# Substitutions in a minibinder designed against a Roadblock/LAMTOR2 protein

The target was a Roadblock/LAMTOR2 domain-containing protein from a Euryarchaeota archaeon.

Target sequence: MADVPPVLSVRPQSLTRVSEILSGLRRLPGVDGAALARMDGVMVAQILNRTVDHRRVASVSAGLVQTSNMAAQEIGRREASHTIVATAEGDIVVRQVGEDFALAVILRPEANLGLVLLHIGRASEELRVVLGSAAP

Starting binder sequence: MVRIERLPEFRFPGEGFRLYPLNVEIKGELFLVFFLEPETDLTSEEFYEKKEDEIERIIRRIEEYFRQ

Folding the sequences together gives this model.
């Protein structure tokens, strides 16, 4: 008998839809990649350029969400809506999806951050629906 | 209305960098911004003073989210 935890199981059709959503983000001007990870740091799906270590992306994304939630609690909030890491080579935007996943989008410096944030919001909602119905 | 709060930096000894967190609240949404920087002798206050232009710039970029 398989004893896979239901909340972390992702059906093959759901993975296809996840990949489609990540591809949409990747196609935005100035986006170098997008990835979905579990909050324990395990990669679920990714569309990243080949110079990016996909394992590091997942663990860093989960860590950033956790750090952001701790920082939000310092000012009396439960969670941040968005987490942005500003770097000289472009921003990295991370957002929690449901309770169990983190979405990361990697930007070049020329990216329109506001536009990307809008699309990340829409993508996060779609991902929440797809991942929330992982078990039939 | 934009509210900004600077938080204590996160240090990663041996990794060669720091994260400088900035809470930015715009129209009820909280954006947590980390500046990723090489390890430096600057105090947090000195760092944020040097970054005033970059902070203003990233806030303006975030504000585009609300204008769509």
């Amino acid at each position: 008998m398989a004893d896979v935890p239901p909340v972390l199981s992702v059906r093959p059709q759901s993975l296809t839809r996840v990949s489609e959503i990540l591809s949409g983000l990747r196609r935005l001007p100035g986006v170098d990649g997008a990835a979905l990870a579990r909050m324990d740091g395990v990669m679920v799906a990714q569309i990243l350029n080949r110079t990016v270590d996909h394992r590091r992306v997942a663990s860093v994304s989960a860590g950033l969400v956790q750090t952001s939630n701790m920082a939000a609690q310092e000012i009396g909030r439960r969670e941040a809506s968005h987490t942005i890491v500003a770097t000289a080579e472009g921003d990295i935007v991370v957002r929690q999806v449901g309770e169990d996943f983190a979405l990361a989008v990697i930007l070049r410096p020329e990216a329109n951050l506001g536009l990307v944030l809008l699309h990340i919001g829409r993508a996060s909602e779609e991902l929440r629906v797809v991942l929330g119905s992982a078990a039939p | 209305m934009v509210r900004i709060e600077r938080l204590p930096e996160f240090r990663f000894p041996g990794e060669g960098f720091r994260l400088y967190p900035l809470n930015v609240e715009i129209k009820g949404e909280l954006f947590l911004v980390f500046f990723l920087e090489p390890e430096t002798d600057l105090t947090s206050e000195e760092f944020y003073e040097k970054k005033e232009d970059e902070i203003e710039r990233i806030i303006r970029r975030i504000e585009e989210y609300f204008r769509q």

All structures and binding changes described here were computed, not observed experimentally.

## 1. Phe34Trp

Phe34Trp was expected to hurt binding relative to the starting design. On the binder's third strand, Phe34 had rested against target Thr67, Thr83 and Val85, while its backbone hydrogen-bonded to target Ile84 and Ala86. The variant could not be placed reliably, perhaps because the larger indole did not fit between the target's helix and strand.

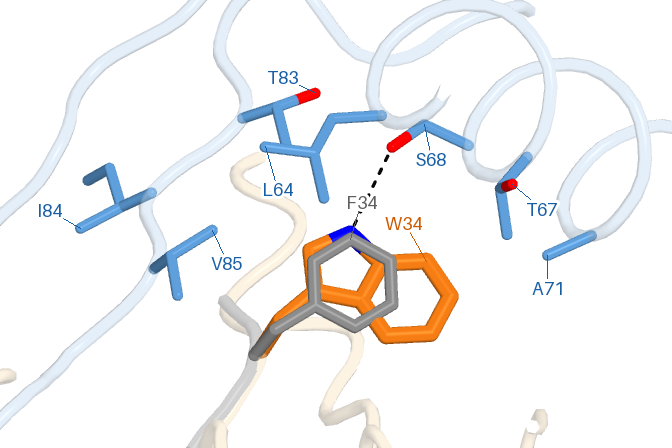
Phe34Trp near target Thr67, Thr83 and Val85, with the old side chain gray, the new one orange and target residues blue. These views use one predicted model apiece and draw its polar contacts as dashes; some don't hold up in repeat predictions, and the text doesn't count them.

## 2. Phe10His + Glu25Asn + Val33Ile + Arg61Lys

Together, Phe10His + Glu25Asn + Val33Ile + Arg61Lys were expected to hurt. Binder Phe10 and Val33 had contacted target Thr67 and Ile84, respectively, and binder Glu25 and Arg61 had formed salt bridges with target Arg77 and Asp91. Asparagine lacks the charge for the first bridge, and lysine offers fewer hydrogen-bond donors than arginine. However, the modelled complex was uncertain, and no single substitution could be blamed.

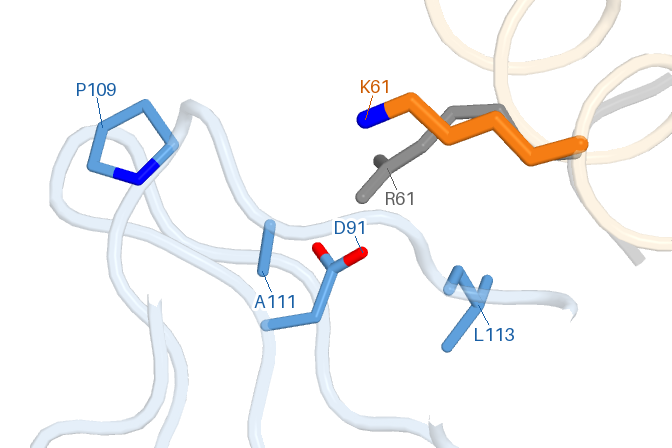
Arg61Lys with target Asp91, Ala111 and Leu113.

## 3. Glu29Asp + Val33Thr + Leu36Met + Arg61Tyr

The combination Glu29Asp + Val33Thr + Leu36Met + Arg61Tyr was expected to hurt greatly. On the third strand, binder Glu29 had only grazed target Ser81 and His82, while binder Val33 and Leu36 had lain against target Ile84 and Thr87. Threonine added polarity at a nonpolar contact, and tyrosine could not replace the helical arginine's salt bridge to target Asp91. Either might have contributed, but no dependable binding arrangement emerged.

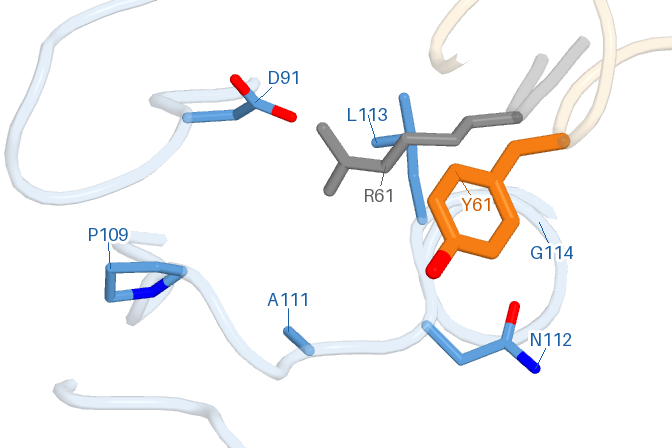
Arg61Tyr beside target Asp91, Ala111 and Leu113.

## 4. Leu19Arg

Leu19Arg, on the second strand, was expected to hurt. The leucine had made only marginal contact with target Leu64, and the variant's position on the target was unresolved. A long, charged side chain may have suited this nonpolar neighborhood poorly.

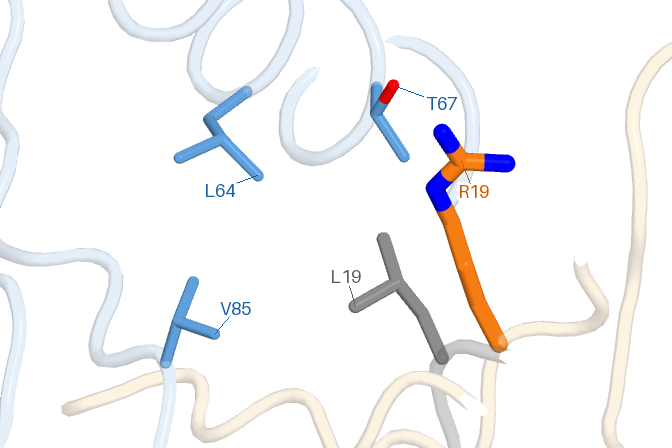
Leu19Arg near target Leu64, Thr67 and Val85.

## 5. Glu64Arg

Reversing a charge on the binder's helix with Glu64Arg was also expected to hurt. The glutamate had merely brushed target Asn112 and Gly114, and the variant gave no trustworthy complex. The contacts did not explain the result.

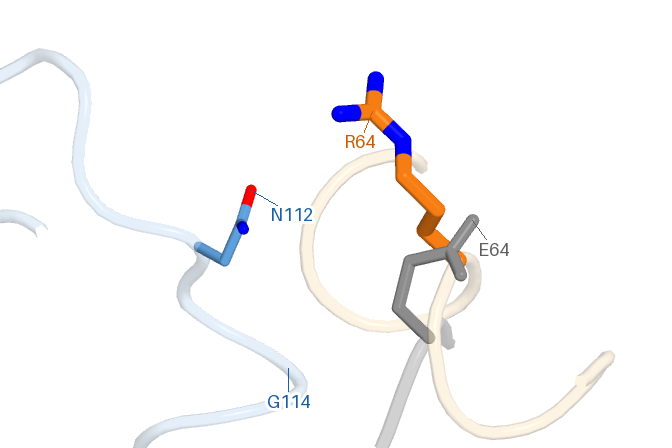
Glu64Arg alongside target Asn112 and Gly114.

## 6. Asn23Leu

Asn23Leu was expected to help, and this variant became the best design so far. On the binder's second strand, asparagine had scarcely reached target Ile75, whereas leucine settled against it. A nonpolar side chain probably complemented this helical isoleucine better than an amide did. Elsewhere, binder Phe12 gained contact with target Val60, and binder Phe31 lost contact with target Leu117.

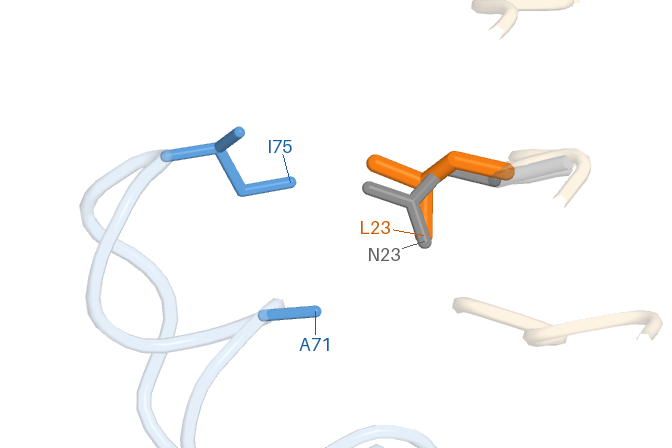
Asn23Leu next to target Ala71 and Ile75.

## 7. Arg3Ala

Arg3Ala was expected to make little difference and was not carried forward. Neither side chain at this first-strand position touched the target consistently. The contact between binder Phe12 and target Val60 disappeared without evident cost.

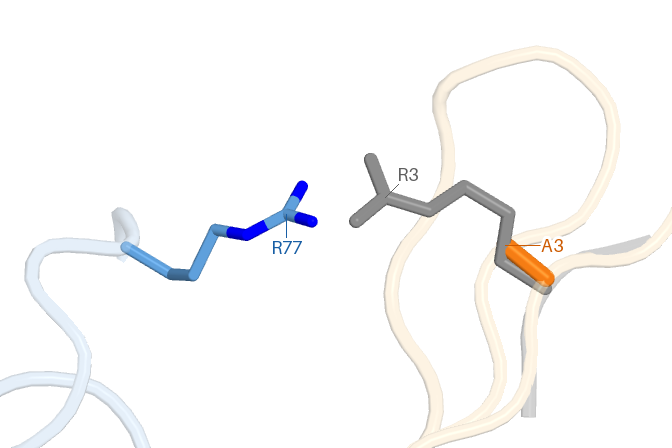
Arg3Ala with target Arg77.

## 8. Tyr65Asp

Compared with the best design so far, Tyr65Asp was expected to hurt. From the binder's helix, tyrosine had covered target Gly114, Leu117 and Leu118, but aspartate reached only Gly114. Binder Gln68 also lost contact with target Leu115. The short carboxylate side chain was probably unable to shield this leucine-rich surface.

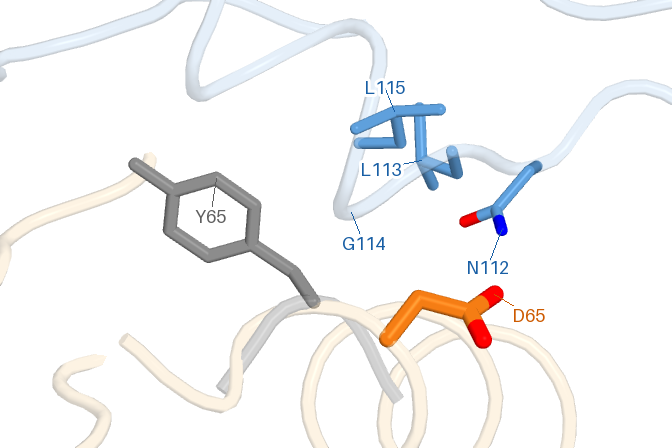
Tyr65Asp near target Gly114 and Leu115, with the old binder laid onto the new pose.

## 9. Phe31Asn

On the third strand, Phe31Asn was expected to hurt. The phenyl ring had lain against target His82, and asparagine formed a hydrogen bond to that residue instead. Binder Gln68 also parted from target Leu115 and Leu118. The new bond apparently did not compensate for the lost packing.

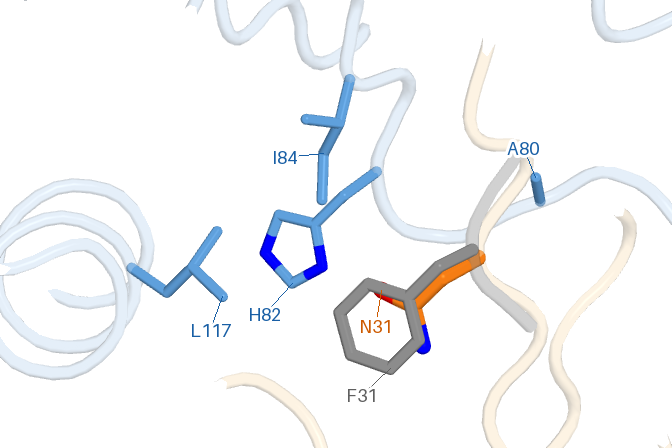
Phe31Asn beside target His82, Ile84 and Leu117.

## 10. Phe12His + Phe17Met + Leu36Lys + Tyr65Trp

Phe12His + Phe17Met + Leu36Lys + Tyr65Trp was expected to hurt substantially. In the binder's loop, Phe12 had contacted target Val60, and Phe17 had skimmed target Arg56. Binder Leu36 had met target Val85 and Thr87, and binder Tyr65 had covered target Leu117 and Leu118. Added polarity at positions 12 and 36, or bulk at 65, could have been responsible, but the effects were inseparable and the variant's placement was unreliable.

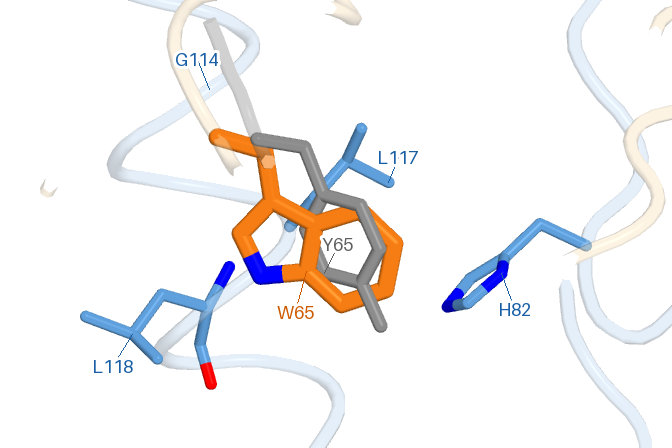
Tyr65Trp with target Gly114, Leu117 and Leu118.

## 11. Phe12Leu + Arg18Leu + Leu36Pro + Tyr65Arg

Phe12Leu + Arg18Leu + Leu36Pro + Tyr65Arg was expected to help, and the whole set was carried forward. Binder Leu12 did not keep phenylalanine's contact with target Val60, and position 18 had no persistent target contact before or after. Binder Pro36 still met target Val85 and Thr87 but lost the backbone hydrogen bond to target Ala86, consistent with proline's lack of an amide hydrogen.

Binder Arg65 retained contact with target Gly114, Leu117 and Leu118, presumably because its long aliphatic stem could cover them as aspartate could not. Binder Leu30 also gained a backbone hydrogen bond to target His82, and binder Phe31 regained target Leu117. No substitution could be credited individually.

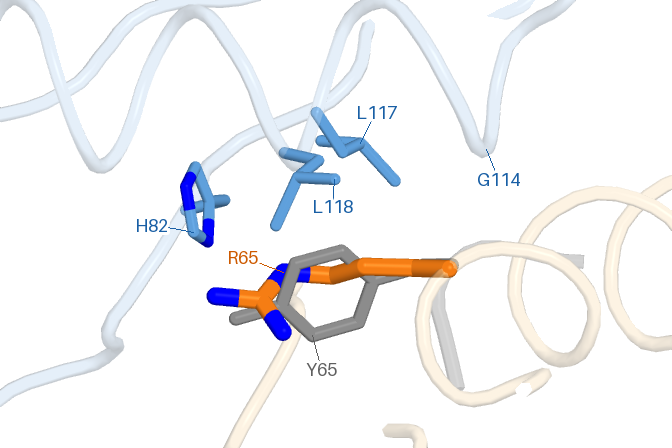
Tyr65Arg beside target Gly114, Leu117 and Leu118.

## 12. Leu32Val

Shortening a third-strand side chain with Leu32Val was expected to help, giving a new best design so far. Valine kept the contact with target Ser68 and the backbone hydrogen bonds to target His82 and Ile84, and added contact with target Ala80. Binder Leu7, Met10's predecessor Phe10, and Leu12 gained target Glu74, Met70 and Gly63, respectively. Meanwhile, binder Arg61 lost a backbone hydrogen bond to target Gly114, and binder Ile62 lost target Leu117. The compact, strand-favoring valine may have let the binder sit closer to the target helix bearing Ser68.

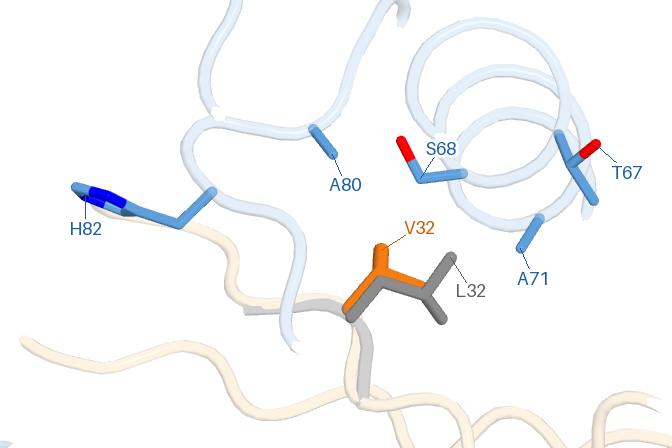
Leu32Val among target Ser68, Ala80 and His82.

## 13. Glu25Lys

Glu25Lys was expected to hurt. It replaced the second strand's salt bridge to target Arg77 with a close approach of positive charges, which was the likely cause. Binder Arg3 no longer lay near that arginine, but any relief appeared insufficient.

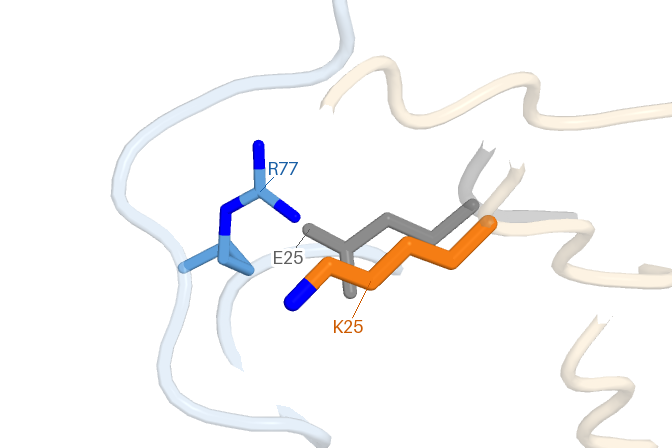
Glu25Lys with target Arg77.

## 14. Leu30Met

Relative to the best design so far, Leu30Met was expected to hurt. This third-strand leucine had nestled among target Ala72, Ile75, Arg77 and Ala80. Methionine kept Arg77, Ala80 and the backbone pairing, but lost Ala72 and Ile75, suggesting that a branched side chain filled the hollow better. Binder Ile62 regained target Leu117, while binder Leu12 lost target Gly63 and binder Glu29 lost its hydrogen bond to target His82.

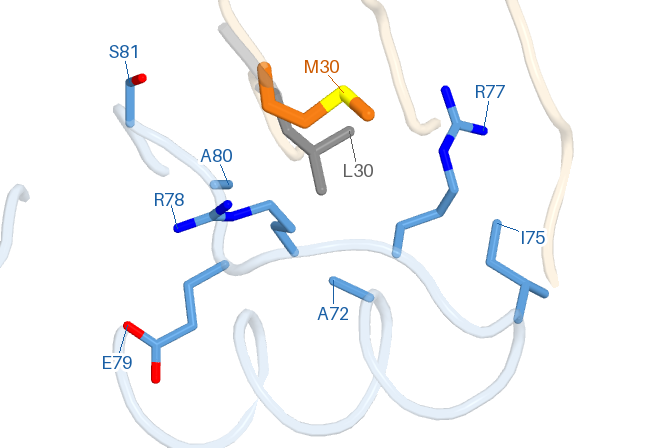
Leu30Met among target Ala72, Ile75, Arg77 and Ala80.

## 15. Leu19Phe

Leu19Phe was expected to hurt. Leucine had lightly touched target Leu64 and Thr67, whereas phenylalanine made no lasting contact. Since arginine had also fared poorly here, the position may not accommodate larger side chains, although such faint contacts left the cause unclear.

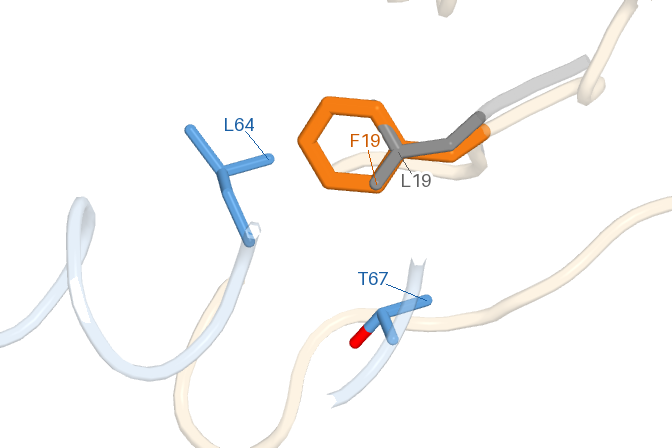
Leu19Phe near target Leu64 and Thr67.

## 16. Phe10Met

Phe10Met, in the binder's loop, was expected to help and was retained. Both side chains lay against target Thr67, Met70 and Ala71, so the contacts alone did not explain the gain. Flexible methionine may have followed the helix surface more closely than a rigid ring.

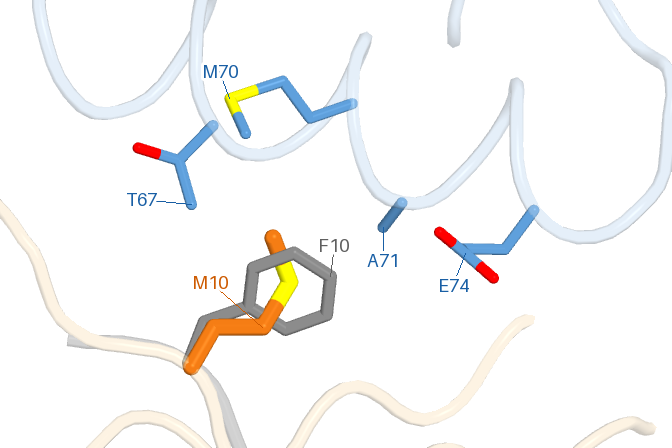
Phe10Met against target Thr67, Met70 and Ala71.

## Final design and what the predictions favored

Variant 16 was the best design overall, carrying Phe10Met + Phe12Leu + Arg18Leu + Asn23Leu + Leu32Val + Leu36Pro + Tyr65Arg. It was predicted to bind far better than the starting design, with a confidently modelled interface.

Final binder sequence: MVRIERLPEMRLPGEGFLLYPLLVEIKGELFVVFFPEPETDLTSEEFYEKKEDEIERIIRRIEERFRQ

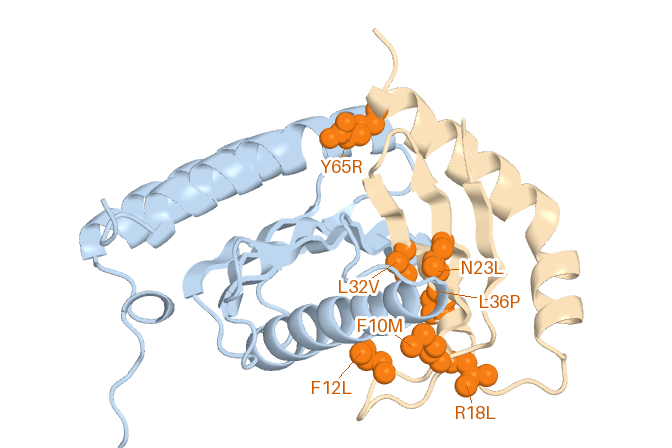
The final complex, with the target pale blue, the binder pale orange and side chains differing from the start as orange spheres.

The predictions favored a binder strand paired with target Ser81 to Ala86 through the backbones of binder residues 30, 32 and 34. Its preferred side chains were leucine at 30, compact valine at 32 and phenylalanine at 31 and 34. Along the neighboring target helix, nonpolar residues were favored: leucine at binder position 23 for target Ile75, and methionine at 10 for target Thr67, Met70 and Ala71.

Binder position 65 appeared to need enough length to cover target Leu117 and Leu118. Arginine provided this, although it ended up near the like-charged target Arg95. An acidic residue at binder position 25 suited target Arg77. Binder Arg61 remained paired with target Asp91, but was never substituted alone.

The predictions argued against positive charge at binder positions 25 and 64, short polar side chains at 31 and 65, methionine at 30, and larger side chains at 19 and 34.